The starting design is a 63-residue helical minibinder against a bacterial protein with a PadR transcription regulator N-terminal domain.

Target sequence: MNTKNYFLSGVTELLILAILSKKDAYVYEIVKIINNESQDAFSLSLNTIYASTYKLENERKISEYSKRVGKKRTRVYYHIEEAGLEYLYDLMNNYRIITSKVNDILDLFTDDELNMGGHSNNE

Starting binder: EEEEEETEEEIDDKKQRIFRLFKELVRKTGSENSEELLEILMMMMEVFDLDVVIEMLEQLLNQ

Predicted complex (target, then binder):
Amino acid sequence: MNTKNYFLSGVTELLILAILSKKDAYVYEIVKIINNESQDAFSLSLNTIYASTYKLENERKISEYSKRVGKKRTRVYYHIEEAGLEYLYDLMNNYRIITSKVNDILDLFTDDELNMGGHSNNE
Amino acid sequence: EEEEEETEEEIDDKKQRIFRLFKELVRKTGSENSEELLEILMMMMEVFDLDVVIEMLEQLLNQ
């Protein structure tokens, strides 16, 4: 669809696991954190996060538990498991390597002619 | 009317319920193709009102 969502589809699990490595959270909270921290530059839908957490849970990378919230609500929280932490570190490492190599390739083929607004003699 | 549109939190409550019903359905039926069923659920949630999806899942669980 749009180019921002194209790039987001590849990092959804990375973002979910990164958040859960710091705190247990429920789906709406995860969506709010991502959208707020990106300053709404992009947004992930509730459906996308629910689908991703379902898959991660089936793979035993996260687990769920329920808490009663107020009088009528039950909220499902997710907790990152050891397998999820291992997967997170692998995703982070590959993300860093791949983005670095993509930048190296882009620099070879998108030099001063394509980067006209950023022309600089800073050596 | 005094009825407001659903907040995002209220919408999330319904989606949370949908996914809990879906998990129970997969568990009850012993389906090995849960990812294909998930894709069908996702399409249903885009086409139908969430209350309709809830009712459909509850009916399937009562069979």

The binder's first helix lies across target Y28, Y50 and Y54 and reaches the strand carrying R73 to V76. Its second helix sits against target N47, A51 and Y54. All structures and effects here are computed rather than measured, with each outcome coming from a comparison of predicted interfaces.

## Round 1: position 8

The first change is E to Y at position 8, where the glutamate rests against target Y28. Predicted binding is essentially unchanged. The tyrosine keeps that contact and also reaches target L46, to no evident benefit, so it is not kept.

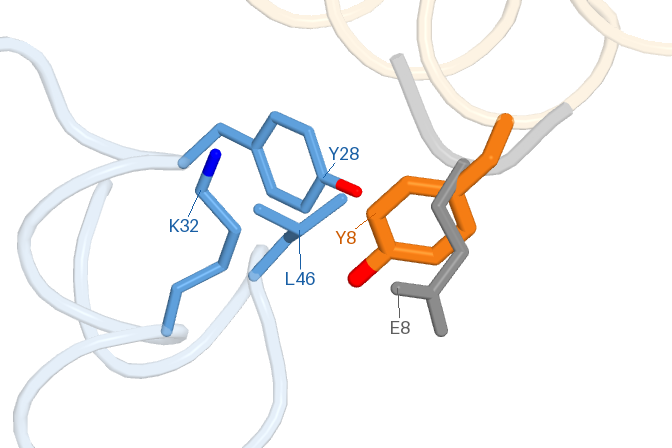
E to Y at position 8 near target Y28, K32 and L46, with the old side chain gray, the new one orange and target residues blue. These views use one predicted model apiece and draw its polar contacts as dashes; only those that persist from model to model count as bonds in the text.

## Round 2: positions 16 and 23

Next come Q to E at position 16 and K to N at position 23. Binder Q16 contacts target Y50 and hydrogen bonds to the backbone of T74 and V76. Binder K23 lies on target Y54 and forms salt bridges with E57 and E64.

Predicted binding is much weaker, and no reliable pose emerges. Either change could be responsible: glutamate lacks glutamine's hydrogen bond donor, and asparagine lacks lysine's reach and charge.

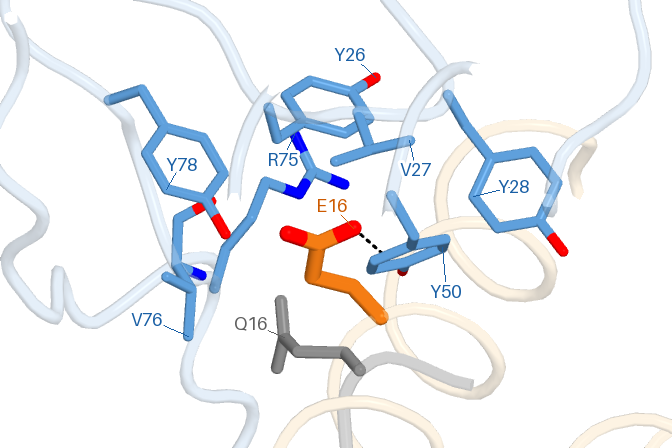
Q to E at position 16, with target Y50, R75 and V76.

## Round 3: positions 10 and 23

E to R at position 10, which has no stable target contact, accompanies K to G at position 23, the partner of target E57 and E64. The pair is computed to be strongly unfavorable, leaving the binder's placement uncertain. Glycine cannot form salt bridges and may loosen the helix, though its effect is not isolated.

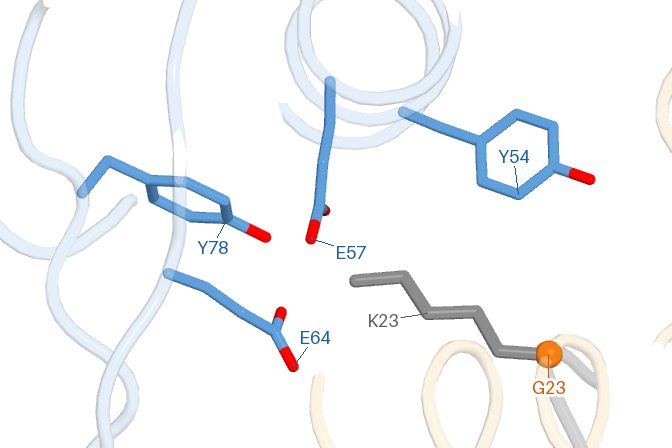
K to G at position 23, overlaid on the earlier pose near target Y54, E57 and E64.

## Round 4: positions 12 and 13

This round tries D to K at position 12 and D to Y at position 13. Binder D12 touches target Y28 and L46 and hydrogen bonds to Y50, while binder D13 pairs with target R73.

The variant badly underperforms in silico and has no dependable pose. Removing two acids and adding a lysine near target R73 and R75 plausibly spoils the charge match.

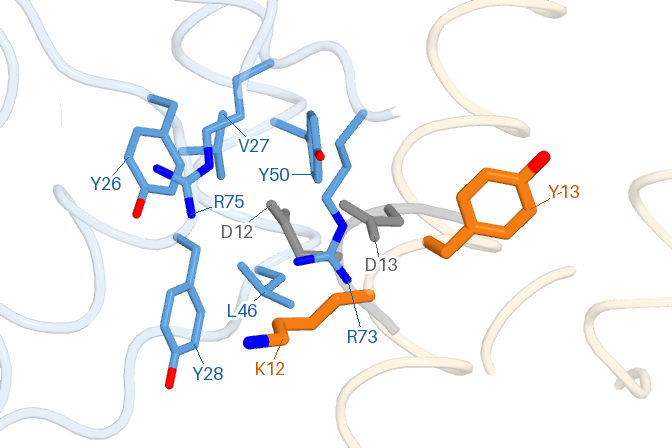
D to K at position 12 and D to Y at position 13, with target Y28, Y50, R73 and R75.

## Round 5: positions 8 and 23

E to F at position 8, beside target Y28, comes with K to I at position 23, beside target Y54, E57 and E64. Together they are predicted to weaken binding sharply, and the pose is unresolved. Since position 8 tolerates the similar tyrosine, losing the lysine is the likelier cause.

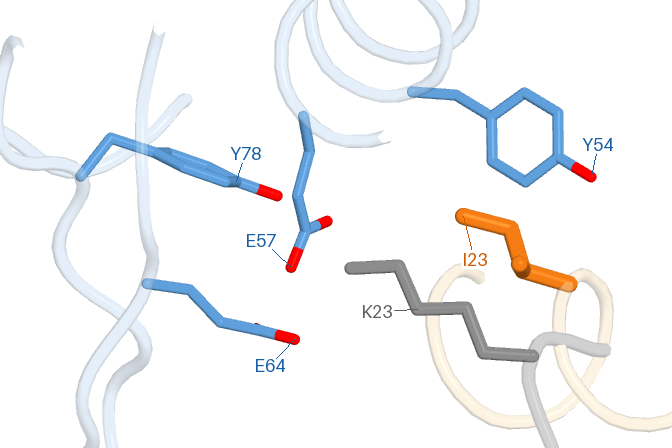
K to I at position 23, with target Y54, E57 and E64.

## Round 6: position 8

The change is E to M at position 8, again at the contact with target Y28. Predicted binding is much stronger, and this becomes the current lead.

Methionine still lies against Y28, and hydrogen bonds appear from binder E9 to target Y26 and from binder E46 to target N47. A flexible nonpolar chain may fit the ring better than glutamate or a bulky aromatic does, letting neighbors settle.

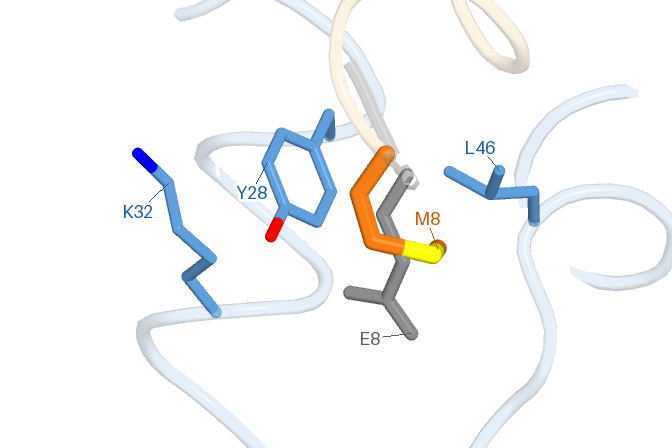
E to M at position 8, with target Y28, K32 and L46.

## Round 7: positions 15 and 16

Here K to Y at position 15 joins Q to L at position 16. The lysine touches target L46 and Y50 and hydrogen bonds to N47, and the glutamine bonds to the target strand's backbone.

Against the current lead, this is computed to be highly unfavorable. Both new residues touch target Y50, but their positions lose all hydrogen bonds to the target, and binder D12 loses some contact too. Leucine's inability to bond to the strand is a plausible contributor.

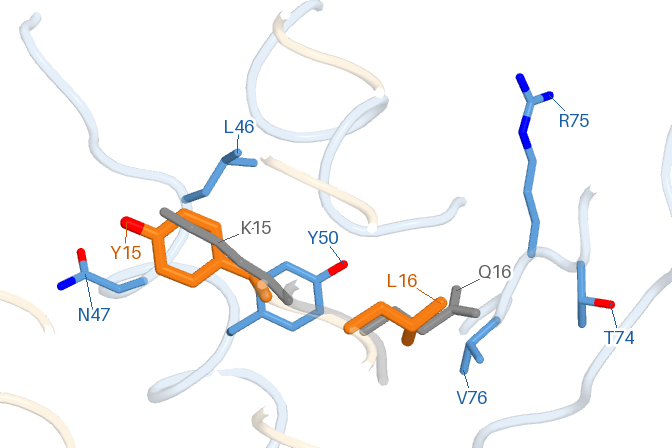
K to Y at position 15 and Q to L at position 16, with target N47, Y50, T74 and V76.

## Round 8: position 15

K to L at position 15 replaces the same lysine, the partner of target N47, on its own. Predicted binding holds level, and the current lead stays. Leucine contacts target L46, N47 and Y50 without the hydrogen bond, suggesting that nonpolar packing is sufficient here.

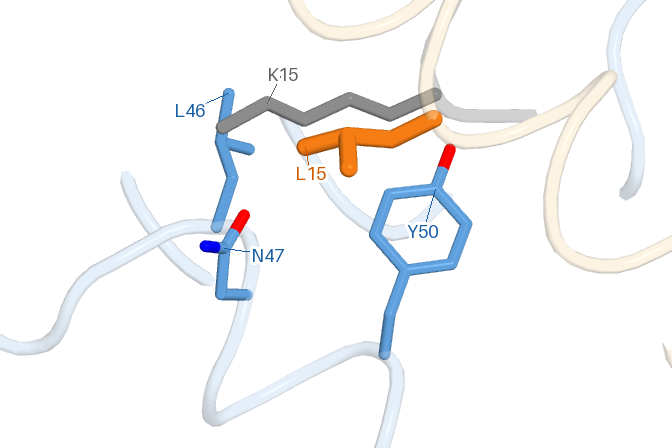
K to L at position 15, with target L46, N47 and Y50.

## Round 9: position 61

L to I at position 61 alters a third-helix residue with no lasting target contact. The change is computed to be neutral and is dropped. Isoleucine also stays off the interface, which probably explains the result.

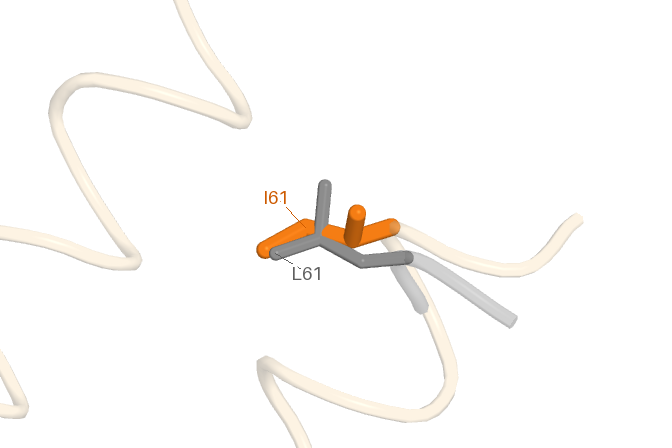
L to I at position 61, with no target residue close enough to show.

## Round 10: positions 45 and 48

The changes are M to L at position 45, which only grazes target N47, and F to Y at position 48, a loop residue off the interface. The variant outperforms the current lead in silico, so both are carried forward alongside M8.

Binder L45 now rests against target N47, although binder E46 loses its hydrogen bond there, and Y48 makes no stable contact. Closer packing by leucine may help, but the two changes cannot be separated.

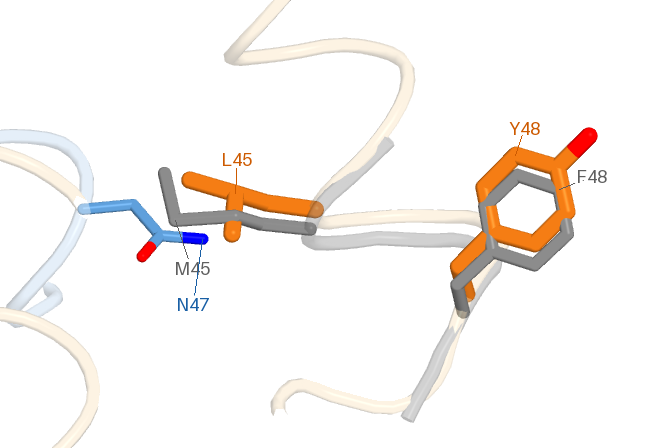
M to L at position 45 and F to Y at position 48, with target N47.

## Round 11: positions 15 and 50

K to L at position 15, beside target L46, N47 and Y50, is paired with L to Y at position 50, which has no regular target partner. Predicted binding barely moves, and neither is kept.

The new tyrosine hydrogen bonds to target N47, and binder I11 and F19 gain packing. However, binder E5 and E9 lose hydrogen bonds to target Y28 and Y26 respectively, so gains and losses may cancel.

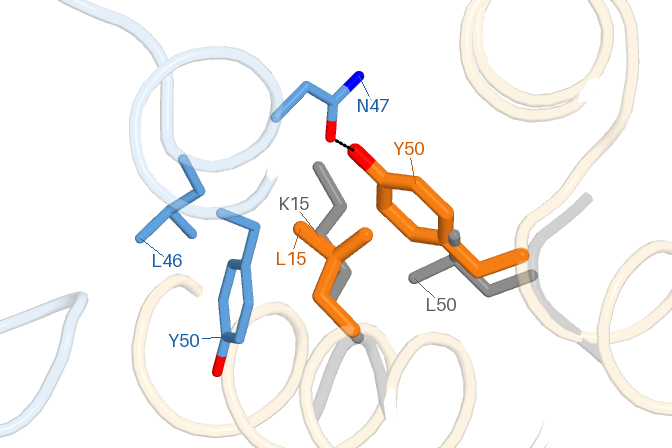
K to L at position 15 and L to Y at position 50, with target L46, N47 and Y50.

## Round 12: positions 6 and 22

E to Y at position 6, off the interface, comes with F to V at position 22, which leans on target Y54. This is predicted to weaken binding greatly. Neither new residue holds a contact, and binder E5 lets go of target Y28 and K32. Valine is probably too short to reach Y54, though the tyrosine could also disturb neighboring E5.

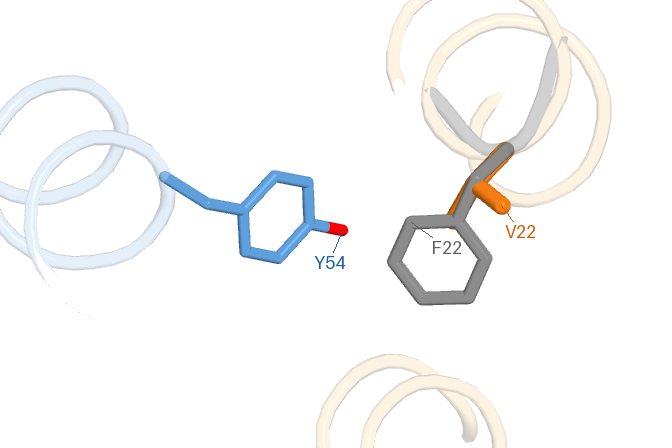
F to V at position 22, with target Y54.

## Round 13: positions 9 and 42

This round makes E to Y at position 9 and M to K at position 42. Binder E9 touches target Y28, hydrogen bonds to Y26 and pairs with R75, while binder M42 covers target N47 and A51.

Predicted binding is far weaker. The tyrosine lies against target R73 and R75 with no salt bridge, and the lysine only brushes A51. Lost charge pairing and lost nonpolar packing may both matter.

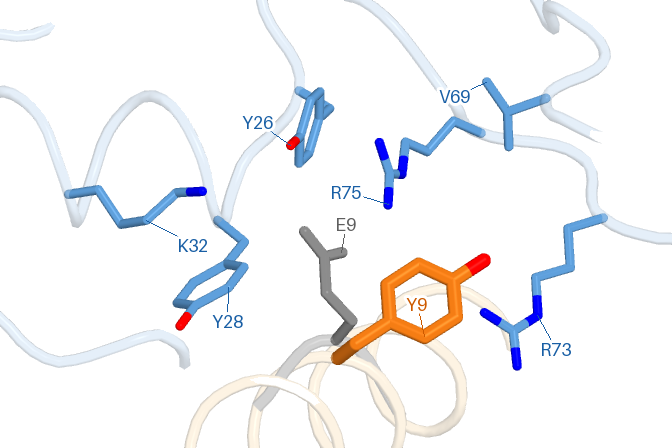
E to Y at position 9, with target Y26, Y28, R73 and R75.

## Round 14: positions 22 and 38

F to I at position 22 and L to A at position 38 both alter contacts with target Y54, and the leucine also touches A51. The combination underperforms by a wide margin in silico, with no trustworthy pose. Shrinking both side chains likely leaves this nonpolar patch poorly covered.

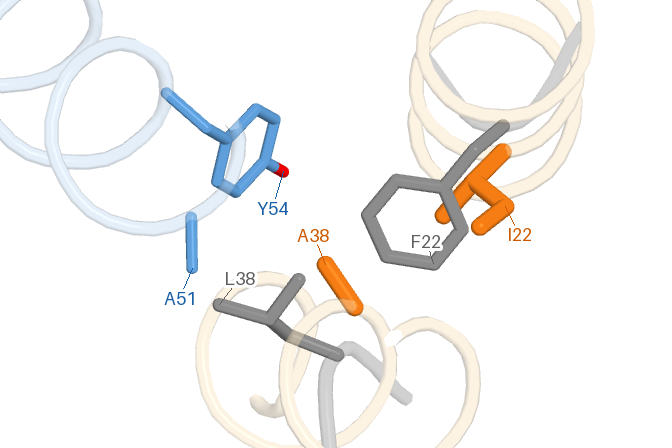
F to I at position 22 and L to A at position 38, overlaid on the earlier pose near target A51 and Y54.

## Round 15: positions 32 and 50

E to R at position 32 and L to Y at position 50 replace residues without stable target contacts. The result is computed to be very unfavorable. Neither newcomer engages the target, while binder E5 loses its hydrogen bond to target Y28 and binder E9 its packing against Y26. The contacts do not readily explain so large a drop.

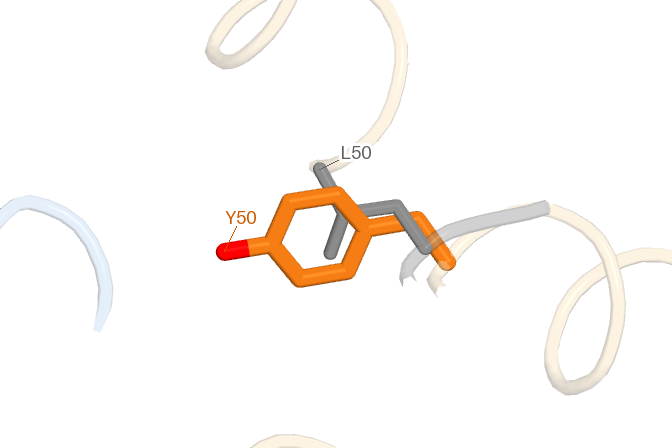
L to Y at position 50, with no target residue near enough to draw.

## Round 16: position 15

K to L at position 15 is now tried alone on the current lead, where the lysine still bonds to target N47. Performance in silico is about equal, so lysine stays. Leucine touches target L46 and Y50. Binder I11 and F19 gain packing as E9, R20 and L45 lose some, apparently an even trade.

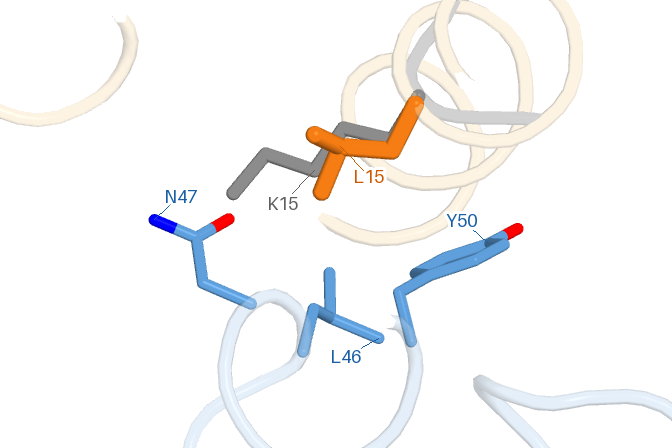
K to L at position 15, beside target L46, N47 and Y50.

## Round 17: positions 12 and 19

D to T at position 12 and F to A at position 19 both concern target Y50, which hydrogen bonds to the aspartate and meets the phenylalanine ring. Predicted binding is much weaker, and the binder cannot be placed reliably. The pair probably removes both polar and nonpolar support around that tyrosine.

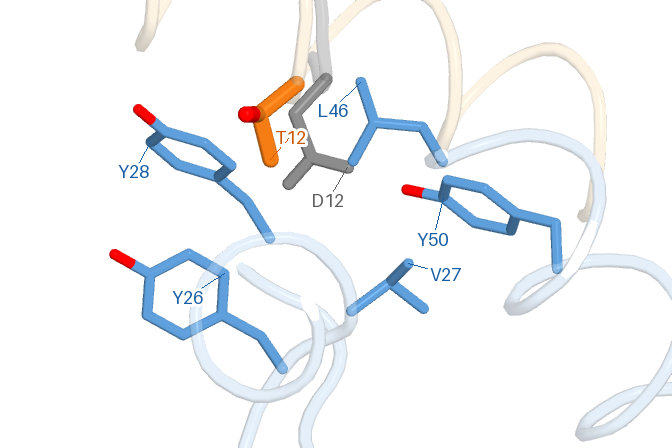
D to T at position 12, overlaid on the earlier pose near target Y28, L46 and Y50.

## Round 18: positions 12 and 38

D to K at position 12, against target Y28, L46 and Y50, is combined with L to V at position 38, against target A51 and Y54. These are predicted to weaken binding severely, leaving no convincing pose. Charge reversal and shorter reach are both plausible causes.

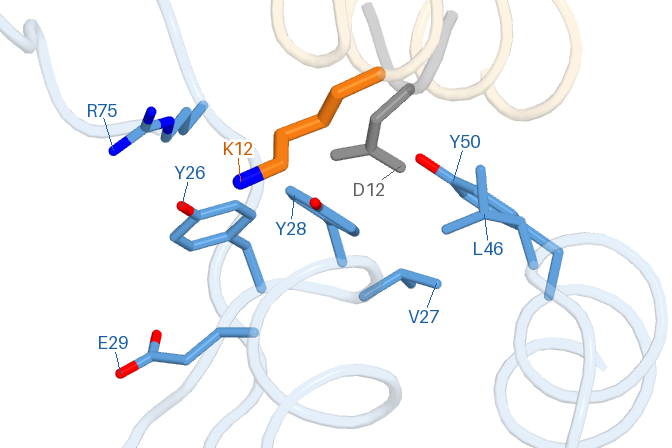
D to K at position 12, overlaid on the earlier pose near target Y28, Y50 and R75.

## The resulting design

The best design carries E to M at position 8, M to L at position 45 and F to Y at position 48. Its modelled interface is confident, and predicted binding is much stronger than at the start.

Final binder: EEEEEETMEEIDDKKQRIFRLFKELVRKTGSENSEELLEILMMMLEVYDLDVVIEMLEQLLNQ

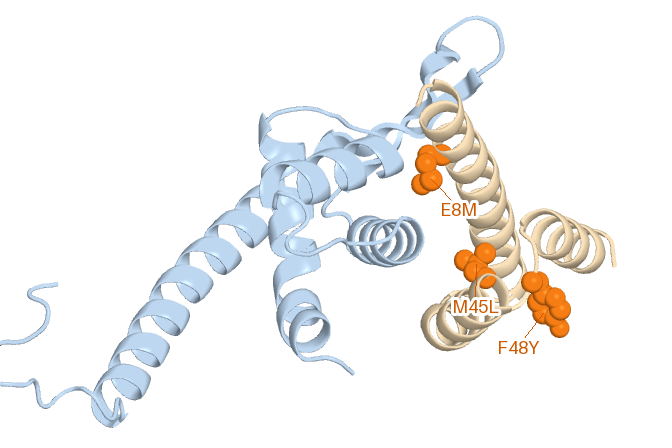
The final complex, with the target pale blue, the binder pale orange and side chains that differ from the start as orange spheres.

The predictions favor a first helix that covers the target's tyrosines and matches the surrounding charges. Methionine at binder position 8, against target Y28, is the only gain traced to a single change. Evidence from paired changes supports acids at binder positions 9, 12 and 13 facing target R75, Y50 and R73, glutamine at 16 for the strand backbone, and lysine at 23 for target E57 and E64.

They also favor large nonpolar residues at binder positions 19, 22, 38 and 42 over target Y50, A51 and Y54, plus leucine at 45 together with tyrosine at 48. Position 15 accepts lysine or leucine. The changes to avoid, as modelled, are removing or reversing the matched charges, giving up the hydrogen bonds to the strand, and shrinking the side chains around target Y50 and Y54.